Designing a minibinder for a Bacillota DNA methyltransferase

The surface this binder covers comprises two strands near the target's N-terminus, the loop joining them, and neighbouring helix and loop residues. The target is methylated-DNA--[protein]-cysteine S-methyltransferase from Bacillota, and the binder is a helical protein of 88 residues. Every structure here, like every gain, loss or tie, is computed rather than measured.

Target sequence: MKNFFEFVSPIGTLYIGEEDGFVIDISFEKPIGERRKTDVISKTIAEIEEYFNHKRTDFDIPIKLRGTKFQKEVYEYVRKISYGNRVSYSEVAKGIGSISRARAVGNALNKNPILILIPCHRVIKKSGEVGGFKIGLDNKNFLLNLERENYVKKI

Starting binder: SKEKIKELVKAFIEMARQAAKGVITAQLIWKFKQFAQQQGITDKEFEKGYKKAYKILKKKNPELAKILKKFYKEIKKILLRQGIIPDN

Modelled complex:
């Protein structure tokens, strides 16, 4: 059974999709499913709101990755990038054993199915430039600045 | 309470001013949602705050009052659908 529910966030209205207690989608588009705020969706909304309120840096949400083998490798690597840290597309490519595939990494991140929980915003150009992004440059900069202004300092 | 309504009036007026400088943004909607959640605001209190802010702005800046009216409709719809403001 697939379920979804939406909530307002600083980067726009986000839709959380889940199946069988696993989050499978977080995006700006309404996914397929019944509009129902399930337990895992409620927890996901609460944790993401804590993140935006500078009260959380890590998530304890069960997710299920979908996509090609390459895409899943990218998402699994990027998921491990810690709050407030940034890596280059080339570093991700090297980290998954695909030394020359930085452009393909960028393409995979443009198709990130689970925004925020897979922190594609933390992957930037080696020059330090933010680069292209699925959710737009303004939103990517917002997320990066939120993490730099730092949750830890206020606690 | 009286203080809660007073703060709502100020928040509605400030949001209308910011919205007038550009399109209503996700960040503006989020800030207002955070204010509404933190204050524990009922639907009736929310509406009362809006009506008072609208009355003030209608006298002083009718264009801003129009923006407030549009903003209020969008925000209330969103907050009710998400259960942030209970409907009674």
């Amino acid at each position: 059974m697939k379920n979804f529910f939406e909530f307002v966030s600083p980067i726009g209205t986000l839709y959380i999709g889940e199946e069988d207690g696993f989050v499978i989608d977080i995006s700006f588009e309404k996914p397929i499913g019944e509009r129902r705020k399930t337990d895992v969706i409620s927890k996901t909304i609460a944790e993401i709101e804590e993140y935006f309120n500078h009260k959380r840096t890590d998530f304890d949400i069960p997710i299920k990755l979908r996509g090609t083998k390459f895409q899943k490798e990218v998402y699994e690597y990027v998921r491990k990038i810690s709050y407030g840290n940034r890596v280059s597309y080339s570093e991700v490519a090297k980290g998954i054993g695909s030394i020359s595939r930085a452009r393909a990494v960028g393409n995979a991140l443009n198709k990130n199915p689970i925004l925020i929980l897979i922190p594609c915003h933390r992957v930037i150009k080696k020059s330090g430039e933010v680069g292209g992004f699925k959710i737009g440059l303004d939103n990517k900069n917002f997320l990066l600045n939120l993490e730099r202004e730092n949750y830890v300092k206020k606690i | 309470s009286k203080e809660k309504i007073k703060e709502l009036v100020k928040a509605f007026i400030e949001m209308a001013r910011q919205a007038a400088k550009g399109v209503i943004t996700a960040q503006l909607i989020w800030k207002f949602k955070q204010f509404a959640q933190q204050q524990g605001i009922t639907d009736k209190e929310f509406e009362k705050g809006y009506k008072k802010a609208y009355k003030i702005l209608k006298k002083k800046n009718p264009e801003l009052a129009k923006i407030l009216k549009k903003f209020y409709k969008e925000i209330k719809k969103i907050l009710l659908r998400q259960g942030i403001i209970p409907d009674n």

Initially, the binder's helix 2 lays Trp30 against target Val8, Ser9, Pro10, Glu49 and Phe52. Binder Lys33 forms a salt bridge with Glu49 and a hydrogen bond to the Val8 backbone, while helix 4 meets the same strand. All substitutions below are in the binder.

1. Problem: Gln27 rests against target Pro10 and Phe142, and Gln34 hydrogen-bonds to target Asn53. What do Gln27→Met and Gln34→Gly do in helix 2? Solution: The variant ranks far lower than the start, which stays. No reliable binding position emerges. Glycine cannot make the side-chain hydrogen bond and may loosen the helix, though methionine could share the blame.

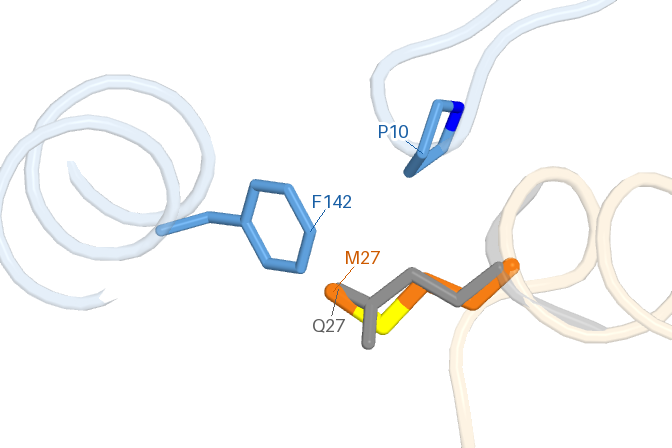
Gln27→Met is shown by target Pro10 and Phe142, with the old side chain gray, the new one orange and target residues blue. Dashes in these pictures mark polar contacts in a single prediction; the discussion ignores those that don't recur across predictions.

2. Problem: Gln38 in helix 2 has no lasting target contact, while Gln82 in helix 4 touches target Phe7 and hydrogen-bonds to the Val8 backbone. How do Gln38→Lys and Gln82→Glu fare? Solution: They make a better predicted binder, and both are kept. Glu82 preserves those contacts despite lying near negatively charged target Glu49, Lys38 finds no partner, and binder Trp30 and Lys33 stop packing against Val8. These contacts do not explain the gain.

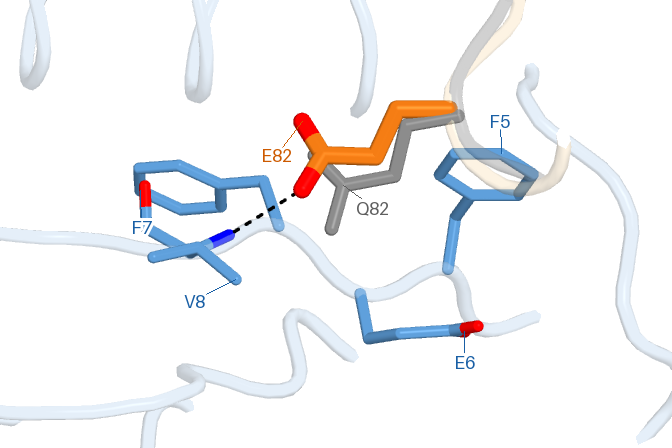
Gln82→Glu is shown with target Phe5, Glu6, Phe7 and Val8.

3. Problem: In helix 4, Ile78 touches target Val8. Arg81 lies against target Glu6 and Arg35, forming a salt bridge with the first and hydrogen-bonding through its backbone to the second. What follows from Ile78→Phe and Arg81→Glu? Solution: The variant ranks lower than the best design so far and is dropped. Its placement becomes uncertain. Glutamate may repel Glu6, and phenylalanine may fit awkwardly beside Val8.

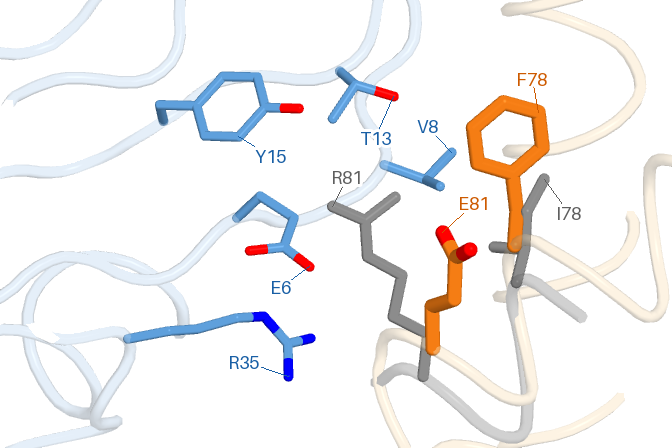
Arg81→Glu and Ile78→Phe are shown with target Glu6, Val8, Thr13, Tyr15 and Arg35.

4. Problem: Val23 sits in a binder loop without consistently touching the target. Does Val23→Lys matter? Solution: The variant ranks higher, and lysine is carried forward. It makes no steady contact either, so the benefit may come from overall charge or a loop better suited to water.

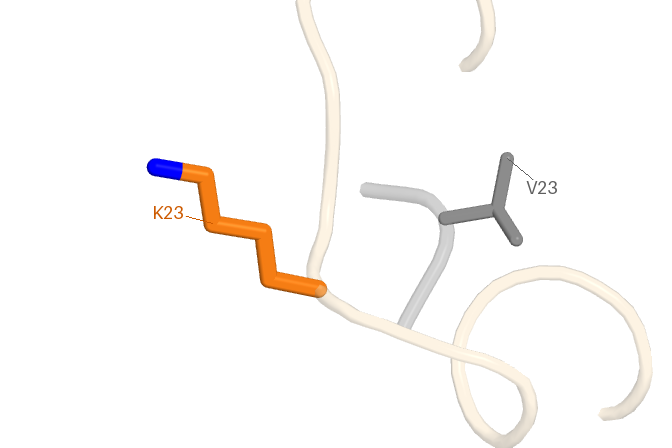
Val23→Lys is shown with the old binder overlaid on the new pose and no target residue close enough to draw.

5. Problem: Ala26 in helix 2 now only grazes the target from Val8 to Gly12, and Ile78 leans on Val8. What happens with Ala26→Arg and Ile78→Phe? Solution: This is a far poorer predicted binder, and neither substitution stays. The complex has no dependable arrangement. Arginine may crowd the target loop, but phenylalanine, also present in variant 3, remains a suspect.

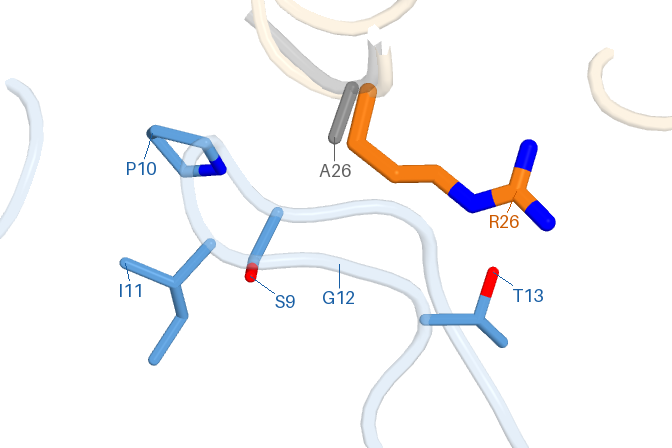
Ala26→Arg is shown beside target Ser9 through Thr13.

6. Problem: The binder's Glu7, in helix 1, has no regular target partner. What does Glu7→Leu change? Solution: The variant ranks about the same and is not adopted. Leucine also stays out of the interface, which probably explains why losing the charge matters little.

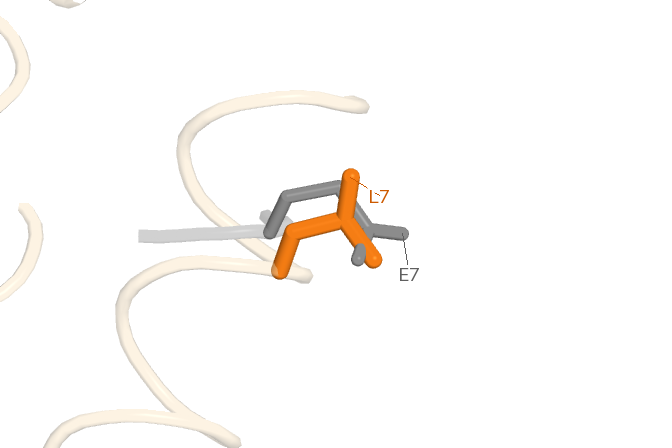
Glu7→Leu is shown with no target residue near enough to draw.

7. Problem: In helix 4, Lys77 lacks a steady contact and Ile78 meets target Val8. Where do Lys77→Arg and Ile78→Leu leave the design? Solution: It ranks higher, and both are retained. Leu78 still meets Val8, and Arg77 has no partner. Binder Ala26, Lys33 and Arg81 gain packing against target Ile11, Val8 and Arg35 respectively, although Arg81 loses its packing against Glu6. Leucine, more comfortable in helices than isoleucine, may help the binder settle, but its share cannot be isolated.

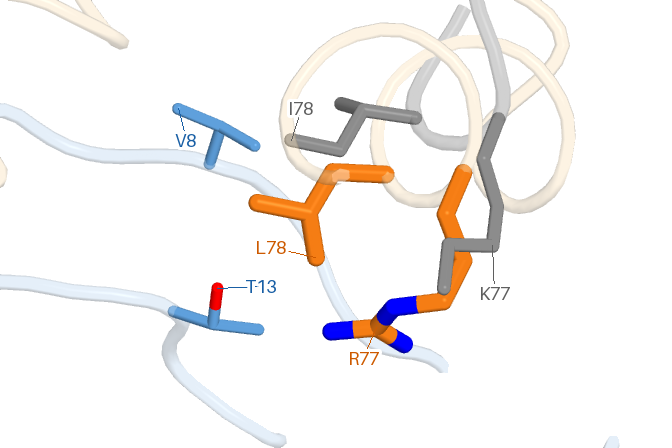
Ile78→Leu and Lys77→Arg are shown with target Val8 and Thr13.

8. Problem: In helix 2, Ala26 touches target Ile11 and Ile29 touches target Val8. What comes of Ala26→Leu with Ile29→Phe? Solution: The pair ranks far lower and is discarded. No convincing complex is predicted. Both side chains stay hydrophobic, so excess bulk at either position is a plausible cause.

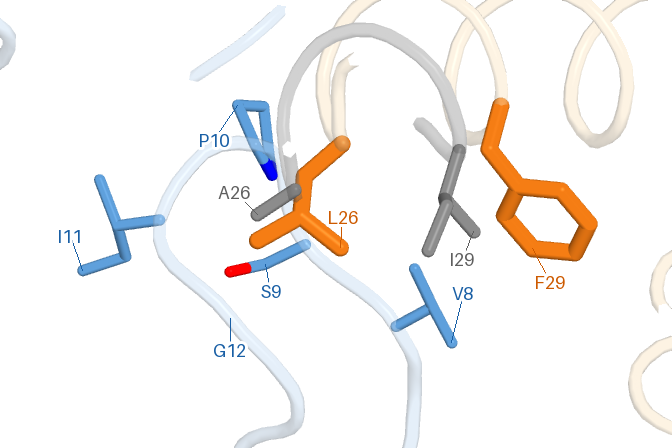
Ala26→Leu and Ile29→Phe are shown along target Val8 through Gly12.

9. Problem: Ala26 sits against target Ile11, while Glu82 contacts target Phe7 and the Val8 backbone near Glu49. How do Ala26→Ile and Glu82→Ile compare? Solution: A much poorer predicted binder results, and it is set aside. Its position on the target is unresolved. Crowding at 26 or loss of the hydrogen bond at 82 may outweigh any relief of charge repulsion.

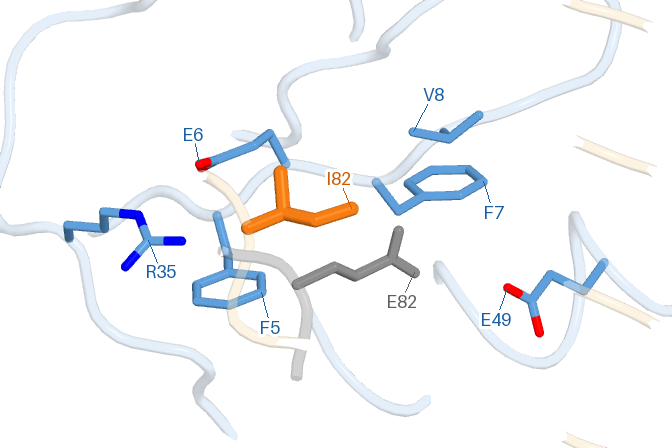
Glu82→Ile is shown with target Phe5 through Val8, Arg35 and Glu49.

10. Problem: Loop residue Ile24 makes no lasting contact, and Ile29 rests on target Val8. What is the effect of Ile24→Pro and Ile29→Met? Solution: The variant ranks higher and becomes the best design so far. Pro24 has no steady partner, Met29 only brushes Val8, and binder Trp30 loses packing there. The contacts offer no explanation, though proline might stiffen the loop before helix 2.

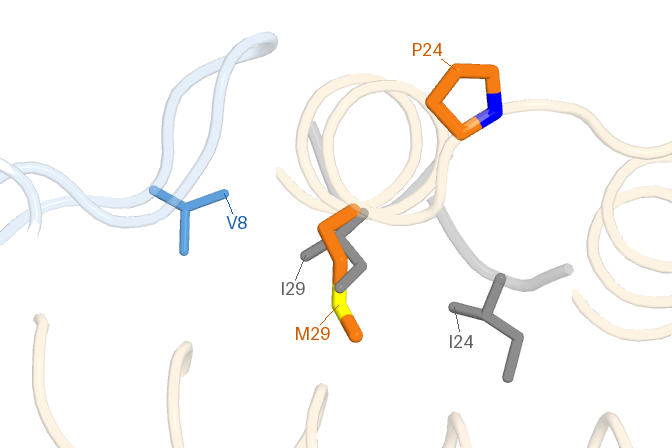
Ile29→Met and Ile24→Pro are shown with target Val8.

11. Problem: Gln37 in helix 2 has no steady partner, while Arg81 pairs with target Glu6 and lies against the like-charged target Arg35. What do Gln37→Lys and Arg81→Ser bring? Solution: They yield a poorer predicted binder and are not kept. Lys37 gains a salt bridge to target Glu49, and Ser81 hydrogen-bonds to Glu6 and Arg35. These apparently do not make up for arginine's salt bridge and packing.

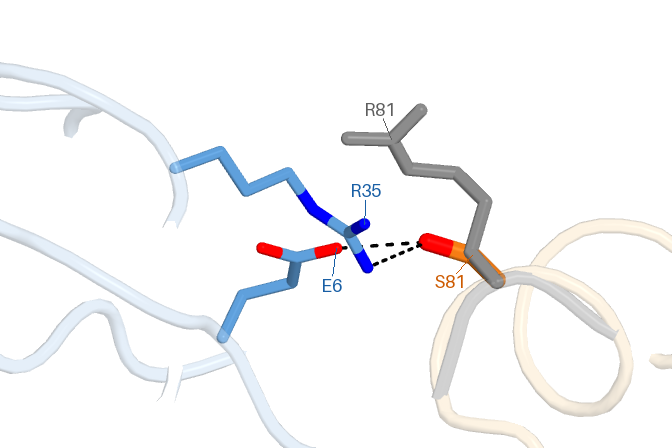
Arg81→Ser is shown with target Glu6 and Arg35.

12. Problem: Ala26 contacts target Ile11, and Leu78 contacts target Val8. How does the design respond to Ala26→Asn and Leu78→Trp? Solution: It ranks lower, so both are dropped. Asn26 hydrogen-bonds to the Ile11 backbone and touches target Ile11 and Gly12, while Trp78 reaches target Val8 and Thr13. Binder Met29 gains packing against Val8, but Arg81 loses it against target Arg35. The larger residues may shift the binder, so added contacts need not mean a better fit.

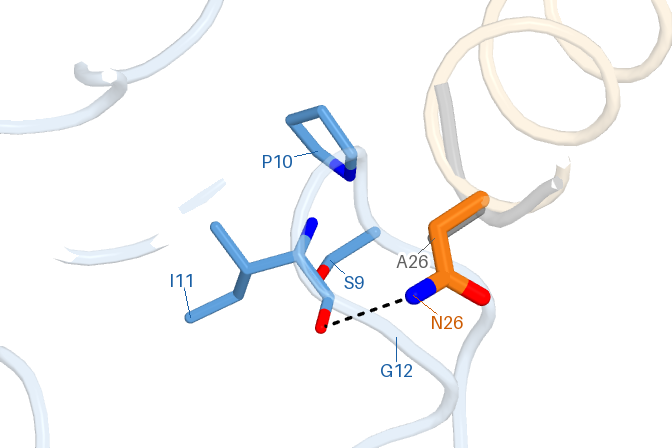
Ala26→Asn is shown beside target Ser9 through Gly12.

13. Problem: Ala26 meets target Ile11, and Arg81 engages target Glu6 and Arg35. What about Ala26→Gly with Arg81→Ser? Solution: This poorer predicted binder is passed over. Gly26 only skims target Ser9, Pro10 and Gly12, and binder Gln27 gains a backbone-to-backbone hydrogen bond with Pro10. Ser81 again hydrogen-bonds to Glu6 and Arg35, and the missing salt bridge may be the cost.

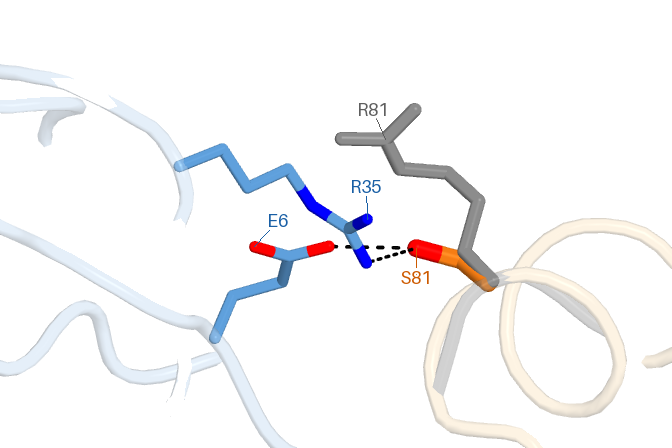
Arg81→Ser is shown next to target Glu6 and Arg35.

14. Problem: The binder's Leu8, in helix 1, has no stable target contact, and Ala26 touches target Ile11. Where do Leu8→Ala and Ala26→Gly rank? Solution: They roughly tie with the best design so far, which stays. Ala8 has no partner, Gly26 skims the target loop, and binder Gln27 again bonds to the Pro10 backbone. That bond may offset the lost Ile11 packing.

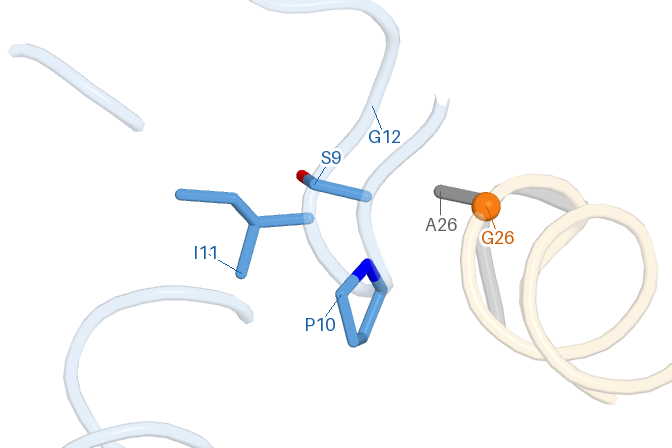
Ala26→Gly is shown beside target Ser9 through Gly12.

15. Problem: The binder's Gly49, in helix 3, lacks a steady contact, while Arg81 spans target Glu6 and Arg35. What results from Gly49→Ala and Arg81→Ser? Solution: The variant ranks lower and is not adopted. Ala49 gains no partner, and Ser81 repeats its hydrogen bonds. Serine has now ranked lower with three different companions, pointing to the loss of arginine as the likely cause, although it is never tested alone.

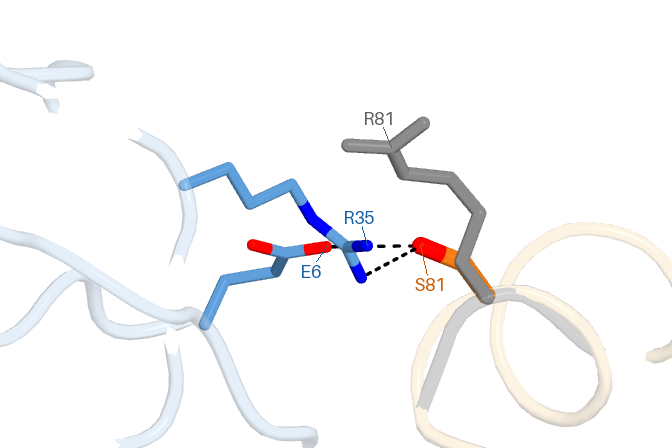
Arg81→Ser is shown alongside target Glu6 and Arg35.

The best design overall is variant 10, a far better predicted binder than the start. It carries Val23→Lys, Ile24→Pro, Ile29→Met, Gln38→Lys, Lys77→Arg, Ile78→Leu and Gln82→Glu, and its interface is modelled with confidence.

Final binder: SKEKIKELVKAFIEMARQAAKGKPTAQLMWKFKQFAQKQGITDKEFEKGYKKAYKILKKKNPELAKILKKFYKEIKRLLLREGIIPDN

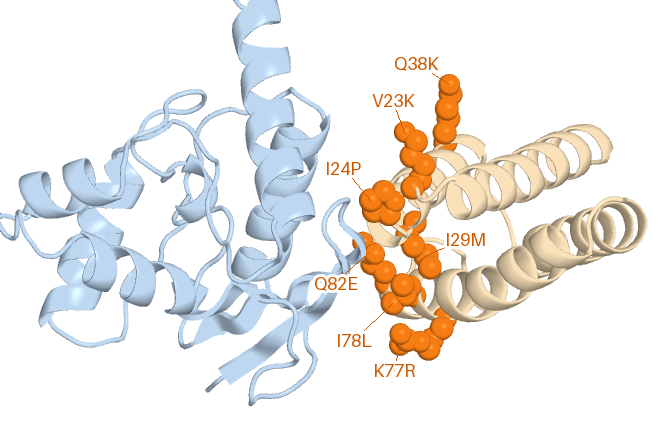
The final complex is shown with the target pale blue, the binder pale orange and side chains that differ from the start as orange spheres.

In the binder's helix 2, the predictions favor a small residue at 26, alanine or perhaps glycine, beside target Ile11. They retain Gln27 against target Pro10 and Phe142, and Gln34 bonded to target Asn53. Aromatic Trp30 covers target Pro10 and Phe52, and positive Lys33 pairs with target Glu49, though neither binder residue is ever varied.

In helix 4, they favor leucine at 78 against target Val8, arginine at 81 reaching target Glu6, and a polar residue at 82 that hydrogen-bonds to the Val8 backbone. Outside the contact surface, lysine at 23 helps on its own. The choices to avoid, all judged from paired substitutions, are larger residues at 26, aromatics at 29 or 78, serine or glutamate at 81, isoleucine at 82, and methionine at 27 with glycine at 34.